Q: What is the target?

A: A protein from Methylococcaceae annotated as part of a plasmid stabilization system, or possibly one domain of it.

Q: The target sequence is: MKHYQIVILPDAEQDLEASYLYIKEDSPKNALNWYQEIYSKIQKLSSLPLRCPLAPENDYFEEEIRHLIVKNYRVLFTINNDMVYILHARHGHQQWIKPQPPTT

The starting binder, an antibody Fv, is: VH: QVQLQQSGAELVRPGTSVKVSCKASGYFFQYFAMEWIKQRPGQGLEWIGVIDPANGYINYNEKFRVKATLTADKSSSTAYMQLSSLTSDDSAVYFCARGVNTYWGQGTLVTVSA VL: DIVMTQAAPSVPVTPGESVSISCRSSKSLLDGKSPLGLFWFLQRPGQSPQVLIYRTSYRFSGVPDRFSGSGSGTAFTLRISRVEAEDVGVYYCMQSFQSPFTFGSGTRLEIK

Predicted structure:
């Protein structure tokens, strides 16, 4: 079975931290459980990441964007060579991500 | 606050081994890959490899496959790199870095001297 | 292995002016359409490297907007506008497109 290296890009890291802190304001225990579950599911993308469906955002991006759904969150990722790049983690009620120009 | 605190400088003899530690804080250690990078004066930066602490998966740069051994201890949130059969070519500063090299430790100087 | 080439070992600059630092890869970093695995780092004297740019053109949190990155395929550029004294150091490009990850040889920015 092919192994993919998981690469959590800074935007996704920020999304995950923001969601953790948001949940923590209400329940530190729920935030920890959410954090453990979502990262555990992300790490499973090291095998068979192609089983995840194309994301609706795929029509807006040059990359082939897939998503992994964990509870009410969508983890957006793309596969590049032997890497799985984690691009974003968005709450399910957030608007679909559109291509953004570089921040410079 | 993500912090990576590395063990102190090492002065060692050729043919011996050394083990460098990298203690992580400010995040969930087991969910982020830890990378190791070598820096020699005049030779820039060389990627040694990466370890996934959650499952122990390791990917080595083939140049370092025999030289380096990466391990991680989830209970202490500490990653380790052991260098074996040391030669003068192993004298360098060694960094740990989290993720795709986004947060770096302070570096550990290893000096191999007869 | 992908070789990352920074042809200029140093670049002198007058404070307040702009500078560009170039990096070339021996293999295209495109798989599909975007060079996701191209990074720029700054190592100031006596410090660890710090990330400036990821995904070729995105600034890392806290990096001033006078830093910008561009490029595609095999050719990449870091631009620094209005260079300041704190920008002195060695700039490295790095690819994470394929294992092993590899760095450019570095370009030292010098204030003249």
């Amino acid at each position: 079975m092919k192994h993919y290296q998981i690469v959590i890009l800074p935007d996704a890291e920020q999304d995950l931290e923001a969601s953790y802190l948001y949940i923590k304001e209400d329940s530190p225990k729920n935030a920890l459980n959410w954090y453990q579950e979502i990262y555990s599911k992300i790490q499973k993308l090291s095998s068979l990441p192609l089983r995840c469906p194309l994301a609706p955002e795929n029509d807006y991006f040059e990359e082939e964007i897939r998503h992994l759904i964990v509870k009410n969150y969508r983890v957006l990722f793309t596969i590049n060579n032997d890497m799985v790049y984690i691009l974003h983690a968005r709450h399910g009620h957030q608007q679909w991500i559109k291509p953004q120009p570089p921040t410079t | 606050q993500v912090q990576l605190q590395q063990s102190g400088a090492e002065l060692v003899r050729p043919g011996t081994s050394v083990k460098v530690s990298c203690k992580a804080s400010g995040y969930f250690f087991q969910y982020f890959a830890m990378e190791w990078i070598k820096q020699r004066p005049g030779q820039g930066l060389e990627w040694i490899g990466v370890i996934d602490p959650a499952n122990g998966y390791i990917n080595y740069n083939e140049k370092f496959r025999v030289k380096a051994t990466l391990t991680a201890d989830k209970s202490s949130s500490t990653a380790y790199m052991q260098l074996s059969s040391l030669t003068s070519d192993d004298s360098a500063v060694y960094f740990c870095a989290r993720g795709v090299n986004t947060y770096w430790g302070q570096g550990t100087l290893v000096t191999v001297s007869a | 292995d992908i070789v990352m080439t920074q042809a200029a070992p140093s670049v002198p600059v007058t404070p307040g002016e702009s500078v560009s630092i170039s990096c070339r890869s021996s293999k295209s970093l495109l798989d599909g359409k975007s060079p996701l695995g191209l990074f720029w780092f700054l190592q100031r004297p006596g410090q660890s490297p710090q990330v400036l740019i990821y995904r070729t053109s995105y600034r890392f949190s806290g990096v001033p907007d006078r830093f910008s990155g561009s490029g595609s395929g095999t050719a990449f550029t870091l631009r620094i506008s209005r260079v300041e004294a704190e920008d002195v150091g060695v700039y490295y490009c790095m690819q994470s497109f394929q294992s092993p990850f590899t760095f450019g040889s570095g370009t030292r920015l010098e204030i003249k």

Where is the site?

A: It spans helices, strands and loops. The heavy chain mainly meets the helices bearing target E13 and Y39, while the light chain covers D11, the acidic loop around E63 and the stretch from N80 to Y85. Numbering is sequential along each chain. Every structure and outcome here is computed, and none is measured.

Q: Consider G to R at light-chain position 32, in CDR-L1, where the glycine makes no lasting contact. Worth it?

A: Not for binding; no change is expected. The arginine hydrogen-bonds to the backbone of target I79, apparently too little to matter. The starting design remains the parent.

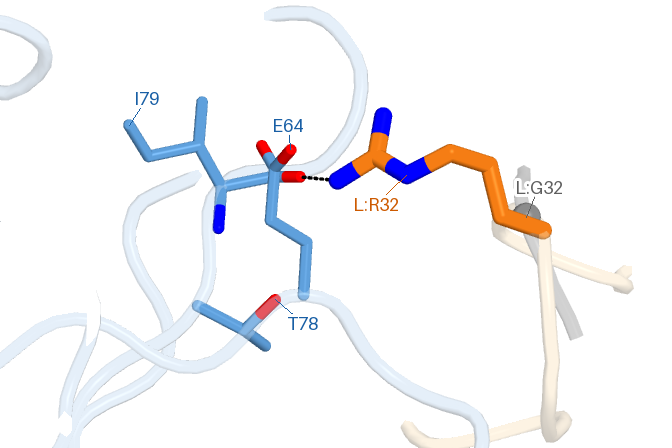
Light-chain G to R at position 32 near target E64, T78 and I79, with the old side chain gray, the new one orange and target residues blue. Only one of the repeated predictions is pictured each time, with dashes for its possible hydrogen bonds; the text counts only contacts that most of the models share.

Q: Heavy-chain Y31, in CDR-H1, lies against target Y35, Q36 and Y39, and its backbone hydrogen-bonds to Q43. Say we engineer Y to K at position 31. Gain, loss, or no real change?

A: A predicted loss, so the parent stands. Of those contacts, lysine keeps only Y39. A thin, charged chain probably cannot cover this helix face as a broad ring does.

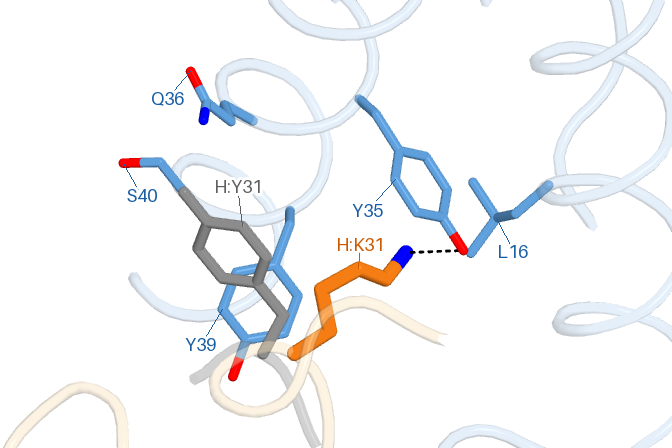
Heavy-chain Y to K at position 31, with target Y35, Q36 and Y39.

Q: Light-chain F60, in CDR-L2, rests on target P10. Is the mutant with F to N at position 60 worth pursuing?

A: Not for binding, which is predicted to be unchanged. Asparagine only grazes P10, suggesting that the ring contributes little. The phenylalanine stays.

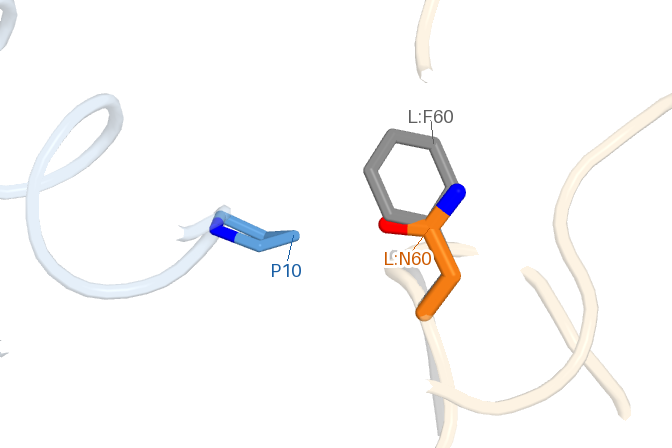
Light-chain F to N at position 60, beside target P10.

Q: In the same loop, light-chain R55 touches target L9 and forms salt bridges with D11 and E63. Does R to M at position 55 strengthen binding?

A: No, modelled binding stays about the same, and the parent is retained. Methionine keeps L9 but loses the salt bridges, while light-chain Y54 shifts its packing from D11 to L9. The charge pairs may be worth little once the cost of shedding water is paid.

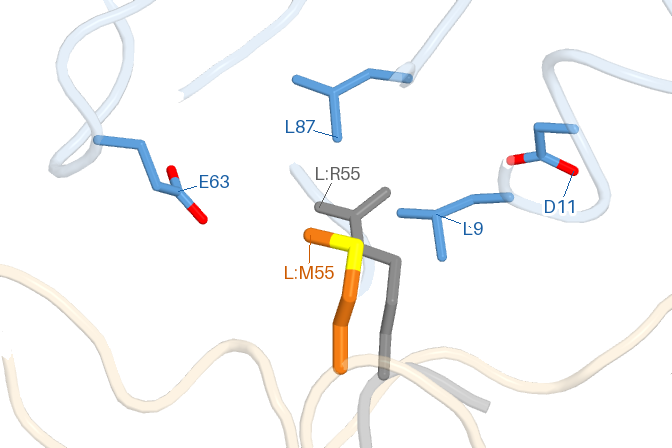
Light-chain R to M at position 55, with target L9, D11 and E63.

Q: Take Y to Q at heavy-chain position 57, with S to L at light-chain position 57 and F to Q at light-chain position 60. The tyrosine contacts target H3, the serine brushes P102 and T103, and the phenylalanine meets P10. Worth it?

A: Probably not; binding is predicted to fall, and none is kept. The glutamines only skim H3 and P10, the leucine finds no partner, and heavy-chain V100 loses target V7. Reduced packing may outweigh a new hydrogen bond from heavy-chain N59 to target Q5, but no single substitution can be blamed.

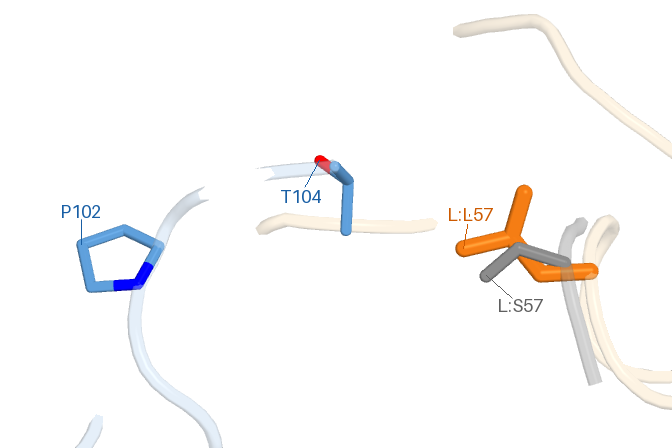
Light-chain S to L at position 57, near target P102 and T104.

Q: Heavy-chain F32, in CDR-H1, sits against target E13 and Y39. Say we put in F to V at position 32. Gain, loss, or neither?

A: No real change is predicted, so the parent holds. The shorter valine loses E13 and hardly reaches Y39. The contacts do not explain why this costs so little.

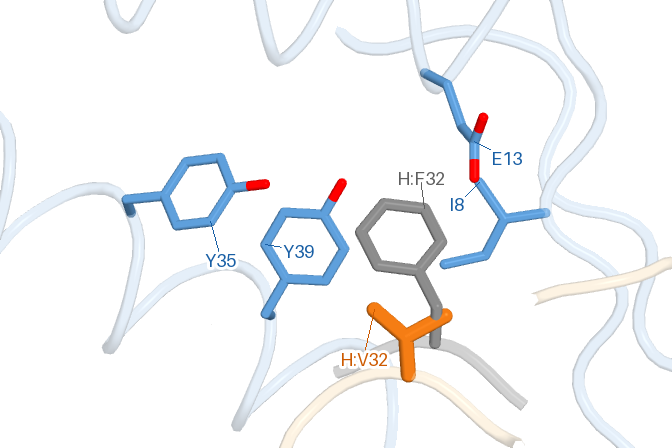
Heavy-chain F to V at position 32, with target E13 and Y39.

Q: Heavy-chain A54, in CDR-H2, has no consistent contact with the target. Is A to F at position 54 worth pursuing?

A: Yes, it is predicted to bind better, and this mutant becomes the parent. The ring settles against target S40 and Q43, probably covering helix surface that alanine is too short to reach.

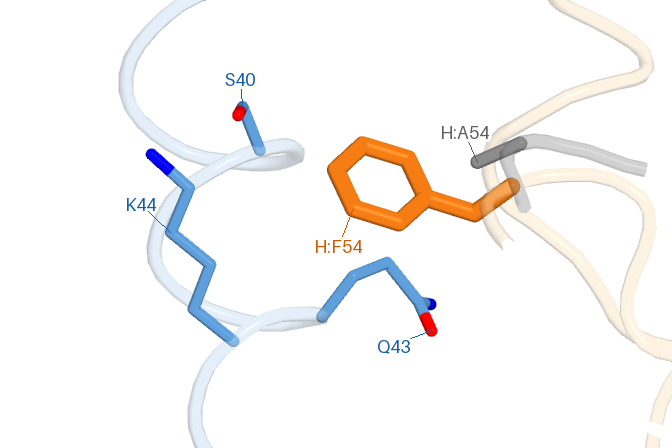
Heavy-chain A to F at position 54, with target S40, Q43 and K44.

Q: Now combine F to Q at heavy-chain position 54 with D to Y at light-chain position 31 and K to V at light-chain position 33. The old residues touch target S40 and Q43, N80, and E62, respectively. Does this strengthen binding?

A: No, computed binding gets weaker, and the parent stays. The tyrosine adds contact with E63 and hydrogen bonds to T78 and the I79 backbone, and valine keeps E62, but glutamine loses hold of the helix. Removing the helpful ring is a plausible cause, though this mutant does not isolate it.

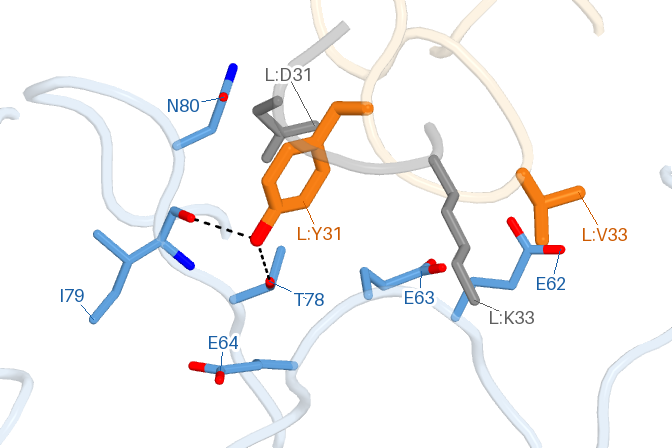
Light-chain D to Y at position 31 and K to V at position 33, with target E62, E63, T78, I79 and N80.

Q: Heavy-chain R98, in CDR-H3, forms a salt bridge with target E13. What about R to L at position 98? Worth it?

A: Probably not; binding is predicted to fall sharply, so arginine stays. Leucine makes no stable contact, and likely leaves E13 at the interface without a compensating charge. This pairing appears far more important than those of light-chain R55.

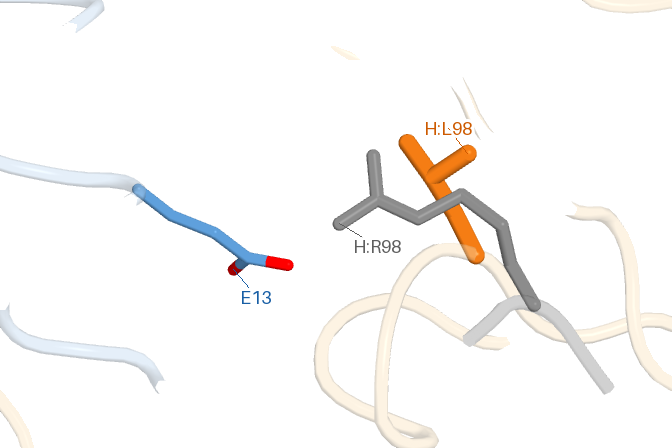
Heavy-chain R to L at position 98, facing target E13.

Q: Also in CDR-H3, heavy-chain V100 leans on target V7. Say we engineer V to P at position 100. Gain, loss, or no real change?

A: A predicted gain, giving a new parent. Proline touches the same V7, and heavy-chain Y31 loses target Y35, so contacts do not account for it. Proline may stiffen the loop in a shape suited to binding.

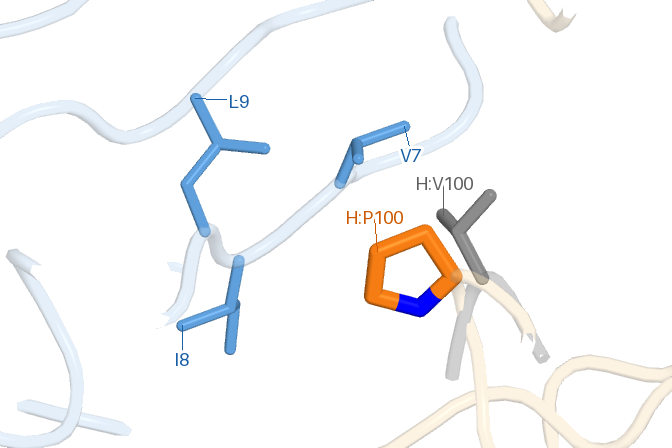
Heavy-chain V to P at position 100, with target V7, I8 and L9.

Q: Take D to N at heavy-chain position 52, D to N at light-chain position 31, and G to R at light-chain position 32. The first aspartate grazes target Q43, the second contacts N80, and the glycine has no regular partner. Is this mutant worth pursuing?

A: Yes, it is expected to bind better, and all three carry forward. Heavy-chain N52 hydrogen-bonds to Q43, and light-chain N31 keeps N80. Light-chain R32 now lies along E63 and E64, forming a salt bridge with E64 and a hydrogen bond to the E62 backbone. Alone, in the starting design, that arginine brings no predicted gain. Removing the neighboring negative charge may help it engage the acidic loop, but the credit belongs to the set.

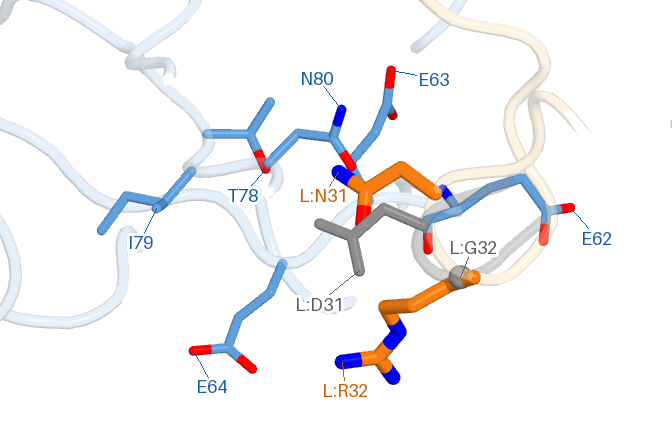
Light-chain D to N at position 31 and G to R at position 32, with target E62, E63, E64 and N80.

Q: Heavy-chain Y57 touches target H3, light-chain K33 touches E62, and light-chain F101 touches M83. Do Y to H at position 57, K to R at position 33 and F to V at position 101 together strengthen binding?

A: No, predicted binding stays about the same, as does the parent. Histidine keeps H3, and arginine adds a salt bridge and backbone hydrogen bond with E62. However, valine scarcely reaches M83, and light-chain F97 loses its backbone hydrogen bonds to target N80 and N81. Gains and losses may cancel.

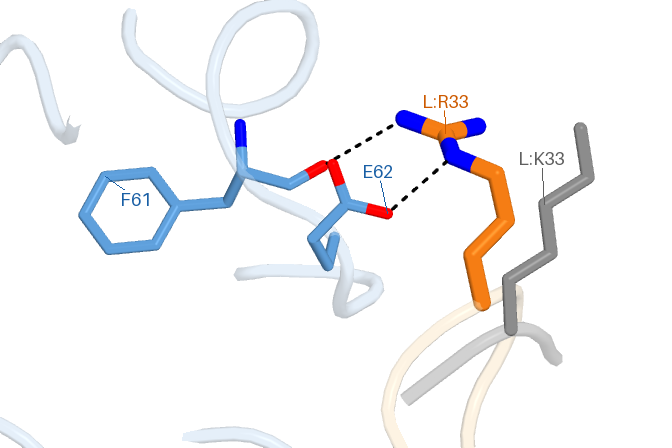
Light-chain K to R at position 33, with target F61 and E62.

Q: Heavy-chain T102, in CDR-H3, only brushes target P10. Is T to V at position 102 worth it?

A: Not for binding; no change is expected, and threonine stays. The similarly sized valine is just as marginal a contact, so replacing the hydroxyl with a methyl probably buries little.

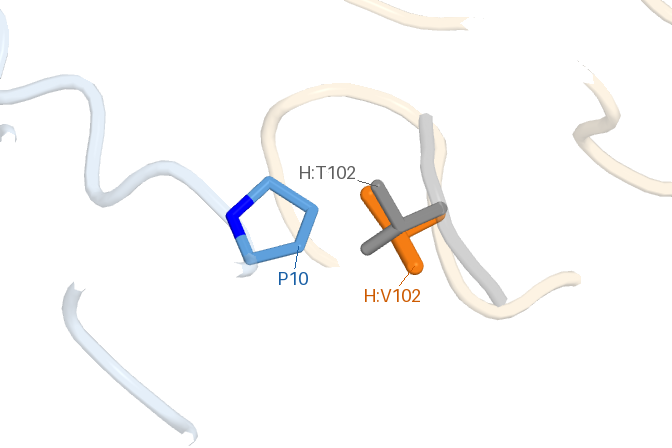
Heavy-chain T to V at position 102, near target P10.

Q: Say we engineer Y to L at heavy-chain position 57 alone, replacing the CDR-H2 ring that meets target H3. Gain, loss, or neither?

A: No real change is predicted, and the parent is unaltered. Leucine also rests against H3, so this contact seems not to require an aromatic ring.

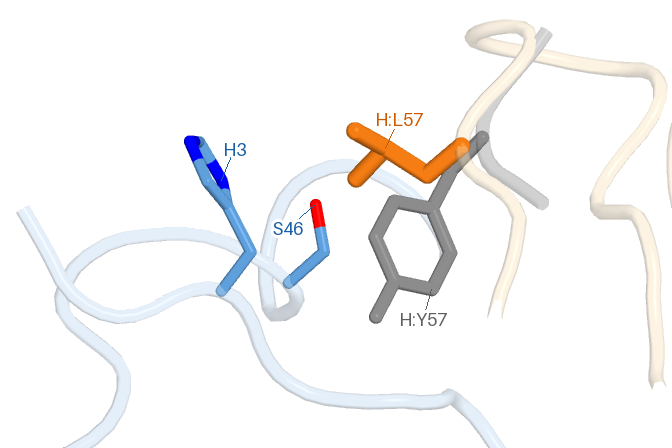
Heavy-chain Y to L at position 57, with target H3 and S46.

Q: Consider Y to W at heavy-chain position 31, P to L at heavy-chain position 100, and Y to L at light-chain framework position 54. In the parent, Y31 contacts target Q36, Y39, S40 and Q43, P100 meets V7, and Y54 covers P10 and D11, hydrogen-bonding to the latter. Worth pursuing?

A: No, it is predicted to bind far worse and is set aside. Tryptophan stays on the helix, though without Q36, but neither leucine holds a target contact. Losing the grip on V7, P10 and D11 is a likely cause, although the individual effects cannot be separated.

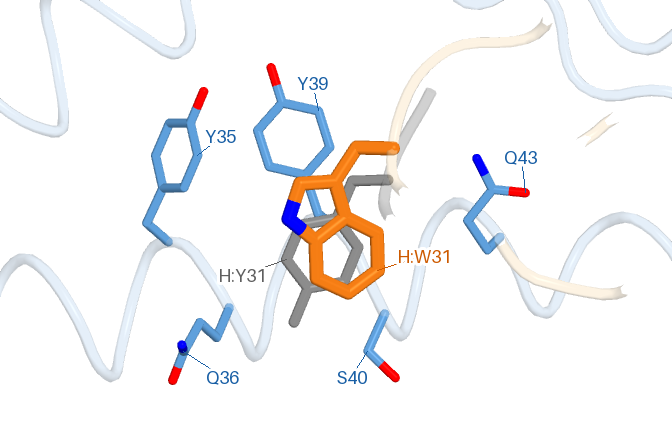
Heavy-chain Y to W at position 31, with target Q36, Y39, S40 and Q43.

Q: Heavy-chain F54 now lies against target S40, Q43 and K44. Does F to Y at position 54 strengthen binding?

A: No, modelled binding stays about the same, so phenylalanine remains. Tyrosine keeps S40 and Q43 but not K44, and its hydroxyl makes no hydrogen bond to the target. The ring itself seems to be what counts.

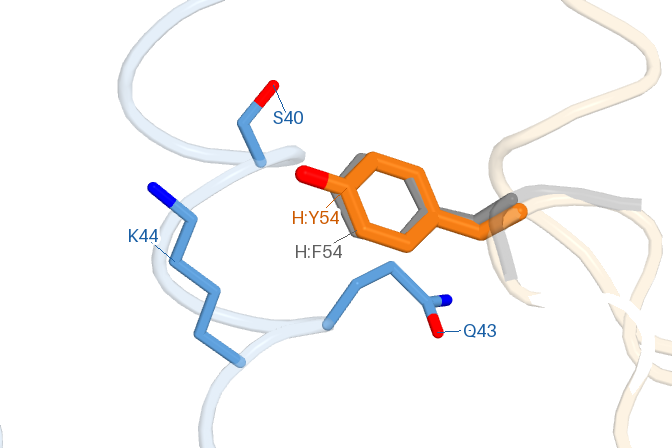
Heavy-chain F to Y at position 54, with target S40, Q43 and K44.

Q: Which design is best overall?

A: The current parent, predicted to bind far better than the start, with a confidently modelled interface. Its heavy chain carries D to N at position 52, A to F at position 54 and V to P at position 100. Its light chain carries D to N at position 31 and G to R at position 32.

Its sequence is: VH: QVQLQQSGAELVRPGTSVKVSCKASGYFFQYFAMEWIKQRPGQGLEWIGVINPFNGYINYNEKFRVKATLTADKSSSTAYMQLSSLTSDDSAVYFCARGPNTYWGQGTLVTVSA VL: DIVMTQAAPSVPVTPGESVSISCRSSKSLLNRKSPLGLFWFLQRPGQSPQVLIYRTSYRFSGVPDRFSGSGSGTAFTLRISRVEAEDVGVYYCMQSFQSPFTFGSGTRLEIK

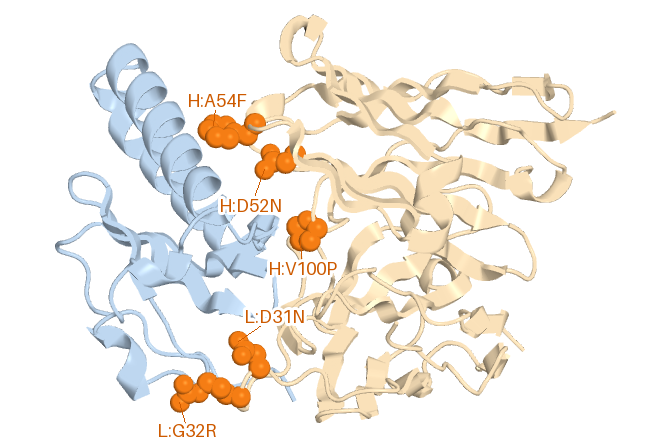
The whole final complex, with the target pale blue, the binder pale orange and side chains that differ from the start as orange spheres.

Q: What does this target want from a binder?

A: The predictions favor arginine at heavy-chain position 98 to pair with target E13, aromatic rings at heavy-chain positions 31 and 54 along the helix from Q36 to K44, and proline at heavy-chain position 100 against V7. As a set, they favor asparagine at heavy-chain position 52 for Q43, with a neutral light-chain position 31 and arginine at 32 beside the acidic E62 to E64 loop. Light-chain Y54 looks worth keeping over P10 and D11, though it is never changed alone.

Heavy-chain positions 32, 57 and 102 and light-chain positions 55 and 60 each tolerate a single substitution without predicted benefit. The predictions argue against removing the charge that faces E13, trading the rings on the helix for flexible polar side chains, or changing several contact residues in ways that shed packing.